# Editing a helical minibinder against GrpE

A phenylalanine stands out from one helix of the target, with isoleucines and a lysine for neighbours. It belongs to a largely helical site that mixes hydrophobic and charged side chains on GrpE, a protein from Rikenellaceae. The binder is an 80-residue minibinder that lays two helices against this site.

Target sequence: MENQENHTENQEFENKTLDDAVPEPTIDTDTLTADQDIADMDAAQEADKMAEACKAWQDKYMRLSAEFDNFRKRTLKEKMDLIASGGEDVIKAIIPVVDDFERAIAALDGKEHVAAECEGVRLIYQKFLDILKSKGVTPIDALGKPMDVDFHDAVAKVPVDDAEKKGTVIDVVQTGYMLKDKVLRFAKVVVGE

Starting binder: MSEEEEEEEEELEELEEEFLEMVEKFRETLDEYYEGDEEGIDFFERDGLFKKIIEYGKKILELIEKIMEYYEELIEEELQ

Modelled complex:
């Protein structure tokens, strides 16, 4: 830092410096009383400038502290949202696996020579359903029910002889699921016409 | 982000990648069965196919339980 900044730098008039005293001429004692009055006024001005600088720093500190608090809250919320989203994505990824197990069971069901294997697959399938249930995911019971657009997606209509089956779900092509009270996936159904 | 948090994210990513791999292998095994419908169960080595389905299914279960446990631990750590 150079001494040439001390008197020509306007930015220091706004900055407080604790006693930026100019070296005094110590020789003239005849003006001591007048020098004291001037020094008393300069000290009062410096005290006022310092009080203003302290208030400015206090305001800046409060503003910065609030910004840090807001950043911390936003960062925590964003992290919790990412974790919750990742957990929901994992649950959603289980559903295609359950679909694949339903296909595997359909391929094995009723075939006596692989009955033990089918039972093994069913046990694993049930464990997946238990996991889904533990997370609030339950299958939509669509078969035999009236078609309901709030829960079902009709992918085909098939003529039926039984008038009671008209307008009802006669087959479920893809199981739908609820996550608590919301539809996670519509049941894909075949409707009687 | 701390070094411990980076290690936990890497472990989770590895588990999720392994989960996706197992799901794909499981689906491919089923697709091979259905694609060989004329030579289905008898030709596709019925014991070998079903053992793979059970093995992959058990592995998928194990991976899902680990992944869900990681997410539960992450939530608990953030609440502390």
């Amino acid at each position: 830092m150079e001494n040439q900044e001390n008197h020509t730098e306007n930015q220091e008039f706004e900055n407080k410096t604790l006693d930026d005293a100019v070296p005094e001429p110590t020789i003239d004692t005849d003006t001591l009383t007048a020098d004291q009055d001037i020094a008393d006024m300069d000290a009062a001005q410096e005290a006022d400038k310092m009080a203003e600088a302290c208030k400015a720093w206090q305001d800046k500190y409060m503003r910065l502290s609030a910004e840090f608090d807001n950043f911390r809250k936003r960062t925590l919320k964003e992290k919790m949202d990412l974790i919750a989203s990742g957990g929901e994505d994992v649950i959603k990824a289980i559903i295609p696996v359950v679909d694949d197990f339903e296909r595997a069971i359909a391929a094995l069901d009723g075939k006596e020579h692989v009955a033990a294997e089918c039972e093994g697959v069913r046990l694993i399938y049930q464990k997946f359903l238990d996991i889904l249930k533990s997370k609030g995911v339950t299958p939509i019971d669509a078969l035999g029910k009236p078609m309901d657009v709030d829960f079902h997606d009709a992918v085909a209509k098939v003529p039926v002889d039984d008038a009671e089956k008209k307008g009802t779900v006669i087959d479920v092509v893809q199981t739908g699921y609820m996550l608590k009270d919301k539809v996670l996936r519509f049941a894909k159904v075949v409707v009687g016409e | 982000m701390s070094e411990e948090e980076e290690e936990e994210e890497e472990e989770l990513e590895e588990l999720e990648e392994e989960f996706l791999e197992m799901v794909e292998k499981f689906r491919e095994t089923l697709d091979e069965y259905y694609e060989g419908d004329e030579e289905g169960i008898d030709f596709f080595e019925r014991d070998g196919l079903f053992k793979k389905i059970i093995e992959y299914g058990k592995k998928i279960l194990e991976l899902i339980e680990k992944i869900m446990e990681y997410y539960e631990e992450l939530i608990e750590e953030e609440l502390q």

All structures and binding outcomes here are computational estimates, and none has been measured.

In the starting model, the binder's first helix runs along the target from Ala93 to Lys111, passing Asp100 and Arg103. Its second helix covers the region around the target's Phe128 and reaches as far as Leu76 and Lys79. Each trial edits the binder and is compared with the current lead, which at first is the starting design.

## Trial 1: L74F + E78Q

L74F + E78Q brings a large predicted loss. Both positions lie near the end of the second helix. The binder's Phe74 rests on the target's Ile83, as the leucine did. The binder's Glu78 lay against the target's Leu76, Lys79 and Met80 and formed a salt bridge with Lys79, whereas neutral Gln78 only grazes Leu76 and Lys79. The weakened contact or the bulkier ring could be responsible, and this pair cannot separate them. The starting design remains the current lead.

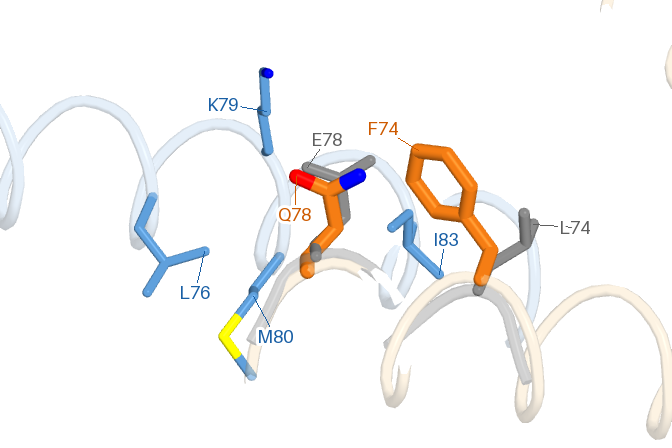
L74F + E78Q beside Leu76, Lys79, Met80 and Ile83, with old side chains in gray, new ones in orange and target residues in blue. These views use one predicted model apiece and draw its polar contacts as dashes; only those that persist from model to model count as bonds in the text.

## Trial 2: Y34I + F50E

With Y34I + F50E, predicted affinity rises. On the first helix, the binder's Tyr34 touched the target's Arg103 and Ala107 and hydrogen-bonded to the Arg103 backbone, while Ile34 keeps only Ala107. On the second helix, the binder's Phe50 met the target's Leu108, Val114 and Glu117, while Glu50 keeps only Val114.

Shrinking contacts do not explain a gain. Removing two large rings may let the helices settle better, but neither edit can be credited alone. Both are carried forward in the current lead.

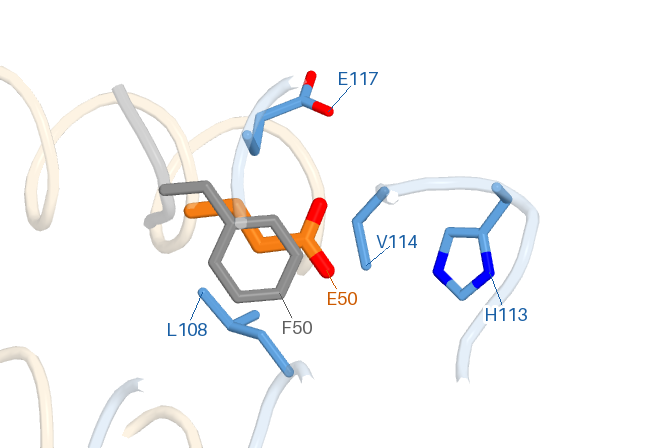
F50E with the target's Leu108, His113, Val114 and Glu117.

## Trial 3: L30E

L30E is predicted to be very harmful. The binder's Leu30, on the first helix, sits against the target's Asp100, Arg103 and Ala104. With glutamate there, the complex has no reliable pose from which to read new contacts. A likely reason is that a charge is costly to bury, especially beside another acid such as Asp100. The edit is dropped.

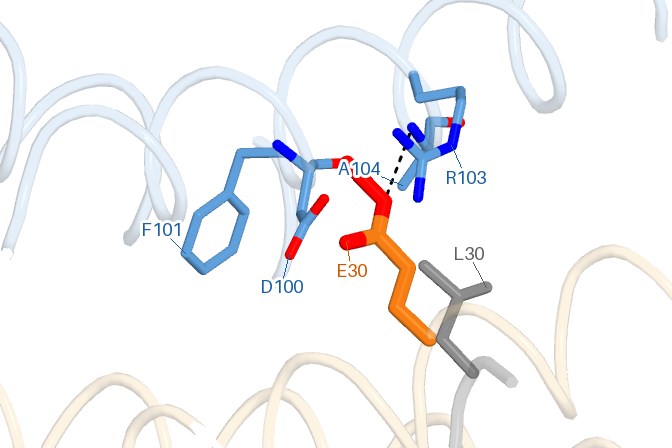
L30E with the target's Asp100, Phe101, Arg103 and Ala104.

## Trial 4: M68Y

M68Y leaves predicted affinity about where it was. The binder's Met68, on the second helix, touched the target's Ile131 and Lys135. Tyr68 lies against Gly87, Val90 and Lys135 and hydrogen-bonds to the Gly87 backbone. The pose shifts as well, so that the binder's Phe19 gains the target's Val90 and Ile94 while its Val23 loses Val97. The new contacts seem to replace the old without adding value, and the current lead stays.

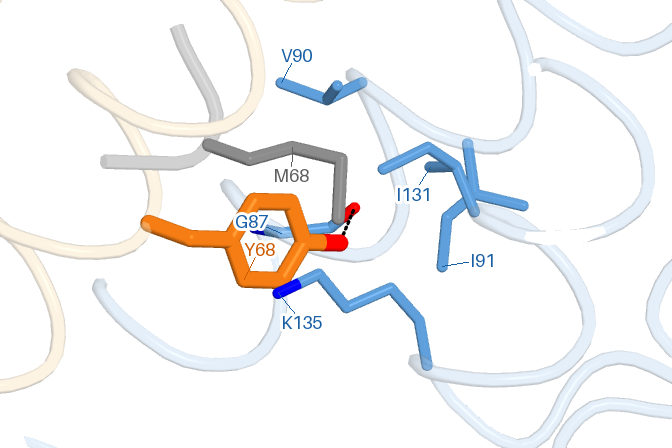
M68Y among the target's Gly87, Val90, Ile91, Ile131 and Lys135.

## Trial 5: I34D

Predicted affinity falls with I34D. The binder's Asp34 gives up the isoleucine's contact with the target's Ala107 and forms a salt bridge with Arg103. Elsewhere, the salt bridges from the binder's Asp37 and Glu72 to the target's Lys111 and Lys135 disappear, and the binder's Tyr33 leaves the target's Leu108. A new charge pair apparently cannot pay for the packing and pairing it displaces. Ile34 is retained.

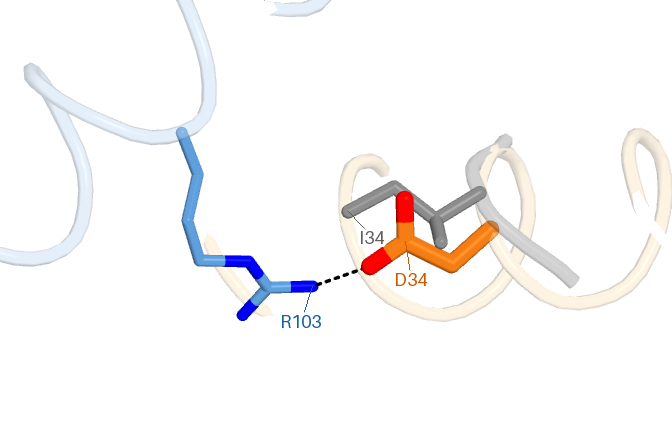
I34D beside the target's Arg103, with the old binder laid onto the new pose.

## Trial 6: I34V + L61F

I34V + L61F is predicted to be harmless, with no clear gain. The binder's shorter Val34 hardly reaches the target's Ala107. On the second helix, its Phe61 keeps the leucine's contacts with the target's Ile124, Lys127 and Phe128 and adds Ile131, while its Tyr71 loses Gly87. The edits may each be neutral, or extra packing at one may offset less at the other. Neither is kept.

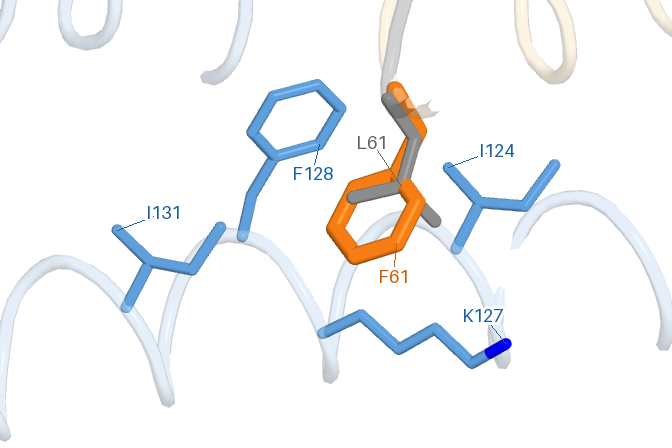
L61F against the target's Ile124, Lys127, Phe128 and Ile131.

## Trial 7: Y71H

Y71H makes little difference to predicted affinity. The binder's Tyr71, late in the second helix, lies over the target's Ile83, Gly86 and Gly87, where the glycines leave room for a flat ring. The smaller, more polar His71 merely brushes Leu82, and the binder's Glu72 loses its salt bridge to the target's Lys135. These contacts may contribute less than their appearance suggests. The current lead is unchanged.

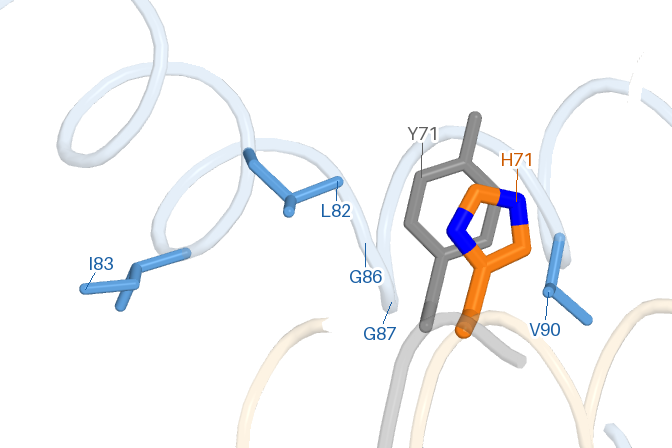
Y71H near the target's Leu82, Ile83, Gly86, Gly87 and Val90.

## Trial 8: R27V + D37E

A large predicted loss follows R27V + D37E. Both edits alter salt bridges on the first helix, where the binder's Arg27 pairs with the target's Asp100 and its Asp37 with the target's Lys111. The variant yields no dependable pose. Valine removes a charge while glutamate only extends one, making R27V the more natural suspect, though this trial does not isolate it. Both edits are discarded.

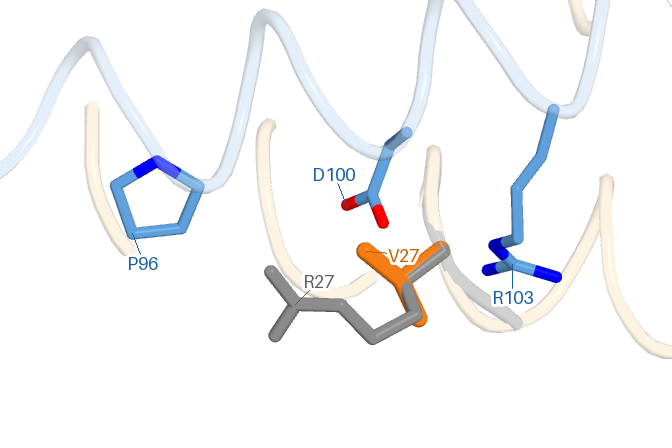
R27V near the target's Pro96, Asp100 and Arg103, with the variant laid onto the earlier design's pose.

## Trial 9: R27A

R27A makes predicted affinity fall sharply. The binder's Arg27 both leans on the target's Asp100 and pairs with its charge, despite lying near the like-charged Arg103. Ala27 scarcely reaches either residue. Because this edit stands alone, it shows that the arginine matters in the model, probably through its reach and positive charge together. That reading also fits the valine variant in trial 8. Arg27 stays.

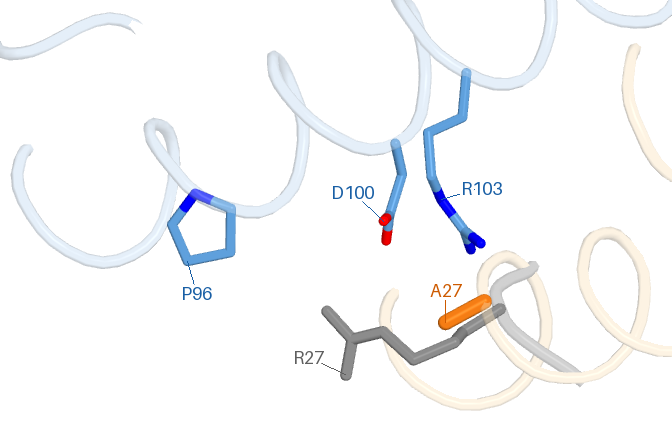
R27A with the target's Pro96, Asp100 and Arg103.

## Trial 10: L30F + I64M

L30F + I64M is predicted to be harmful. The binder's Phe30 keeps the target's Asp100 and Ala104 but exchanges Arg103 for Phe101. On the second helix, its Met64 keeps the target's Ile94 and exchanges Val90 for Ile131. The binder's Tyr33 also loses the target's Ala107 and Leu108, and its Glu50 loses Val114. The larger ring may prop this end of the binder away from the target, although the methionine could share the blame. The pair is set aside.

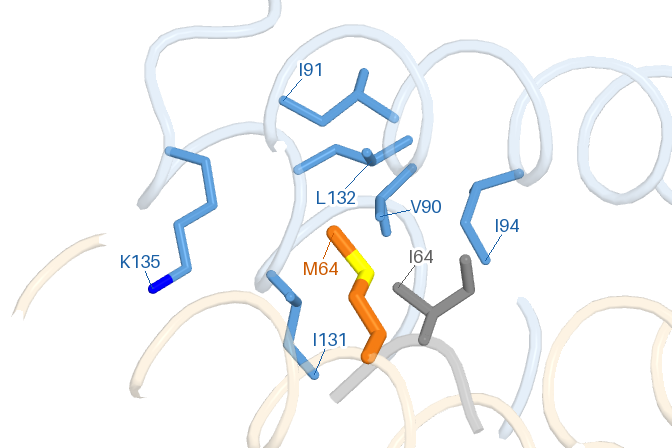
I64M among the target's Val90, Ile91, Ile94, Ile131, Leu132 and Lys135.

## Trial 11: E50N + E72L

Predicted affinity drops steeply with E50N + E72L. In the current lead, the binder's Glu50 touches the target's Val114 and its Glu72 forms a salt bridge with the target's Lys135. The edits remove both acids from the second helix, and no trustworthy pose emerges. The same bridge vanished without a predicted penalty in trial 7, so its loss alone is an unconvincing explanation. The cause is unresolved, and both glutamates stay.

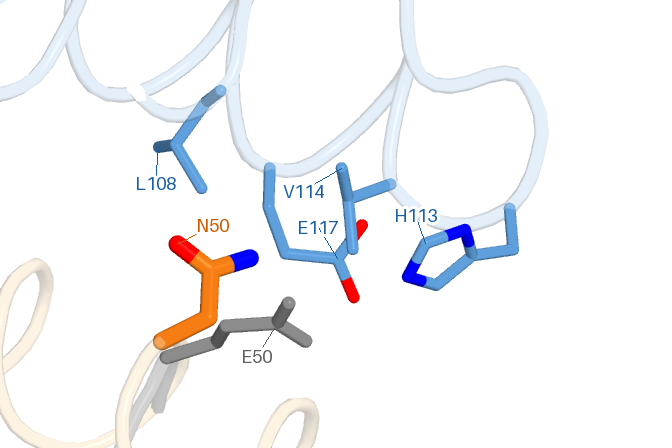
E50N near the target's Leu108, His113, Val114 and Glu117, with the variant laid onto the earlier design's pose.

## Trial 12: L30V

L30V gives a predicted gain. The binder's Val30 touches the same target residues as the leucine: Asp100, Arg103 and Ala104. The differences lie nearby, where the binder's Phe26 gains the target's Val97, its Phe43 gains His113, and its Glu50 moves from Val114 to Glu117. Farther off, the binder's Met68 loses the target's Lys135.

A compact nonpolar side chain may let the helix seat more snugly, which would fit the predicted losses with glutamate and with the phenylalanine-containing pair. Val30 joins Ile34 and Glu50 in the current lead.

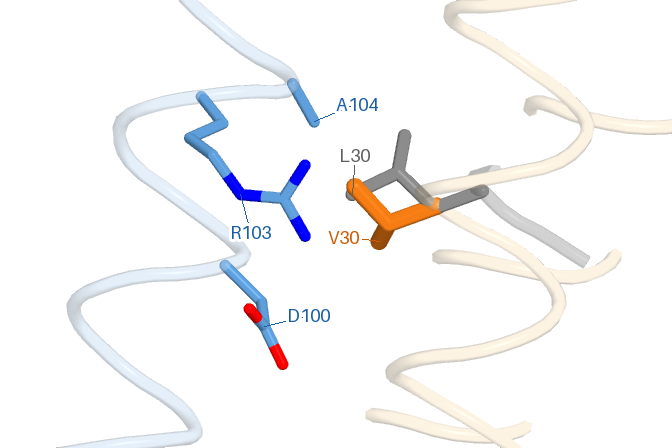
L30V against the target's Asp100, Arg103 and Ala104.

## Trial 13: Y71F + E78V

The result of Y71F + E78V is a predicted loss. Without the hydroxyl, the binder's Phe71 still covers the target's Ile83 and Gly86 but no longer Gly87. Its Val78 replaces the salt bridge to the target's Lys79 with nonpolar contact to Leu76, Lys79 and Met80. The binder's Ile67 also slips off the target's Val90. This end of the helix may be loosened, but the effect cannot be assigned to either edit. Neither is carried forward.

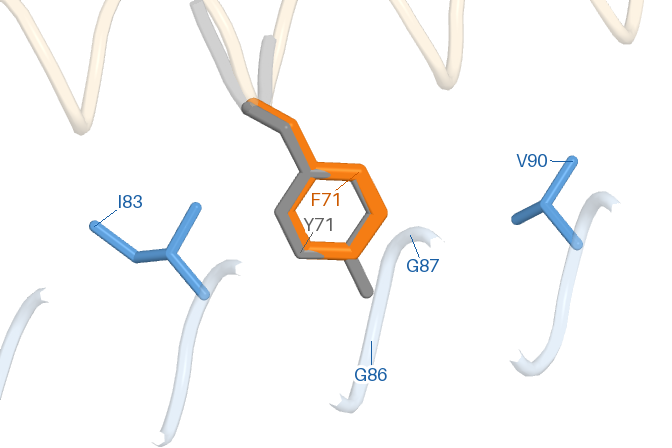
Y71F over the target's Ile83, Gly86, Gly87 and Val90.

## Trial 14: M68F

For M68F, predicted affinity holds steady. The binder's Met68 now rests on the target's Val90 and Ile91, while Phe68 meets Val90, Ile94 and Lys135. The binder's Phe19 gains the target's Ile94 as its Ile67 loses Val90. As with tyrosine, this hydrophobic patch seems to accept a ring by redistributing contacts, without rewarding it. Met68 is retained.

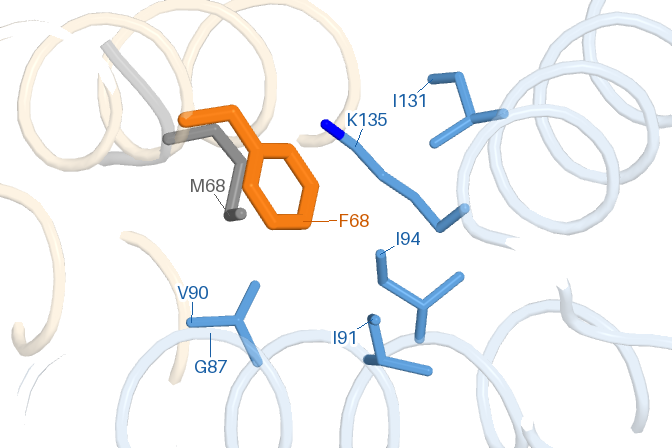
M68F among the target's Gly87, Val90, Ile91, Ile94, Ile131 and Lys135.

## Trial 15: F26Y + I54V

F26Y + I54V produces a large predicted loss. On the first helix, the binder's Tyr26 keeps the phenylalanine's contacts with the target's Val97, Asp100 and Phe101 and adds hydrogen bonds to the backbone of Val97 and Phe101. On the second, its Val54 keeps the target's Gly120 and Val121 but loses Glu117 and Ile124. The binder's Val30 also parts from the target's Ala104.

A hydroxyl may be costly in this nonpolar setting even when hydrogen-bonded, and the shorter valine may leave a gap. Either could account for the result, and both edits are dropped.

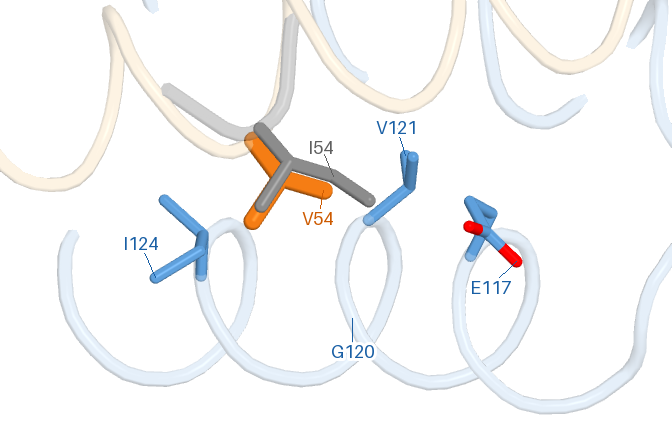
I54V beside the target's Glu117, Gly120, Val121 and Ile124.

## Trial 16: E55A + E78V

E55A + E78V has no clear effect on predicted affinity. The binder's position 55, on the second helix, makes no lasting target contact as either residue. Its Val78 again gives up the salt bridge to the target's Lys79, this time resting on Leu76 and Lys79. The bridge therefore looks dispensable here, which cautions against blaming it alone in trials 1 and 13. The current lead stands.

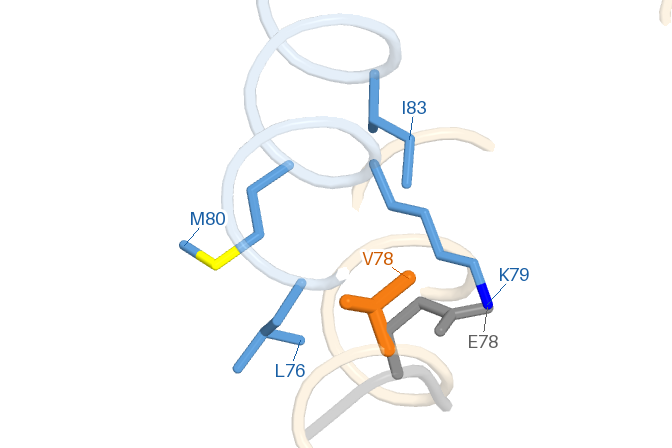
E78V with the target's Leu76, Lys79, Met80 and Ile83.

## Trial 17: Y71F

On its own, Y71F is predicted to be harmless. The binder's Phe71 again keeps the target's Ile83 and Gly86 and loses Gly87, so the hydroxyl seems unnecessary. E78V was also tolerated in trial 16, suggesting that the predicted loss in trial 13 comes from the combination. With no advantage to the edit, Tyr71 stays.

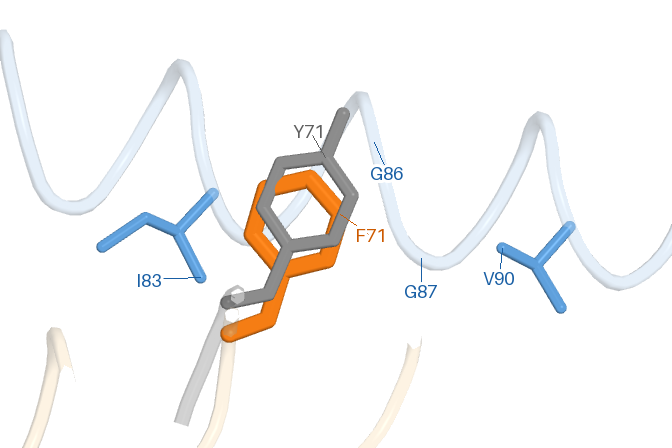
Y71F with the target's Ile83, Gly86, Gly87 and Val90.

## Trial 18: K52L

Predicted affinity is essentially unchanged by K52L. Neither lysine nor leucine at this position on the binder's second helix stays in touch with the target, although the binder's Met68 regains the target's Lys135. A hydrophobic side chain presumably adds little when it has nothing to cover. The edit is not kept.

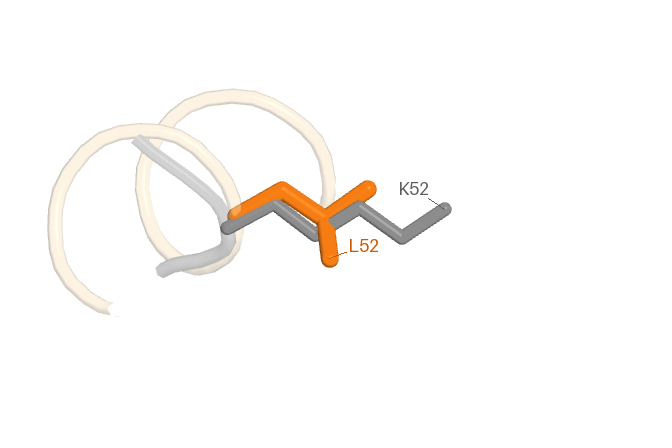
K52L, with no target residue close enough to be drawn.

## What this target wants from a binder

The best design overall comes from trial 12 and carries L30V + Y34I + F50E. It has a confidently modelled interface and a large predicted gain over the start.

Final binder: MSEEEEEEEEELEELEEEFLEMVEKFRETVDEYIEGDEEGIDFFERDGLEKKIIEYGKKILELIEKIMEYYEELIEEELQ

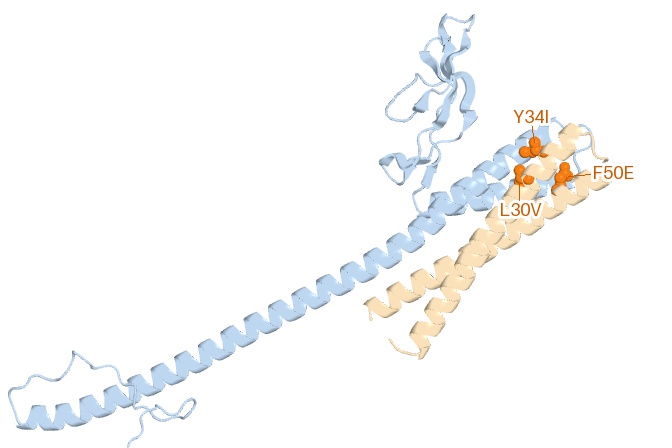
The whole final complex, with the target in pale blue, the binder in pale orange and the side chains that differ from the start as orange spheres.

On the binder's first helix, the predictions favor a long, positive side chain at position 27 to pair with the target's Asp100, and a compact nonpolar one at position 30 over Ala104. Position 34 does better with isoleucine than with aspartate. Its partner edit, Glu50, is worth keeping, though its separate contribution is unknown.

The modelled hydrophobic core sets the binder's Phe26 against the target's Val97 and Phe101, its Ile54 against Val121 and Ile124, and its Ile60, Leu61 and Ile64 around Phe128. The predictions favor leaving Phe26 and Ile54 intact, on evidence from changing them together. The binder's positions 68 and 71 accept different rings without benefit, and positions 52 and 55 show no sign of mattering.

The predictions argue against shortening the binder's Arg27, putting an acid at position 30 or 34, and combining edits near the end of the second helix, even ones tolerated elsewhere. They favor side chains that fit the available space over ones that merely add a hydrogen bond or salt bridge.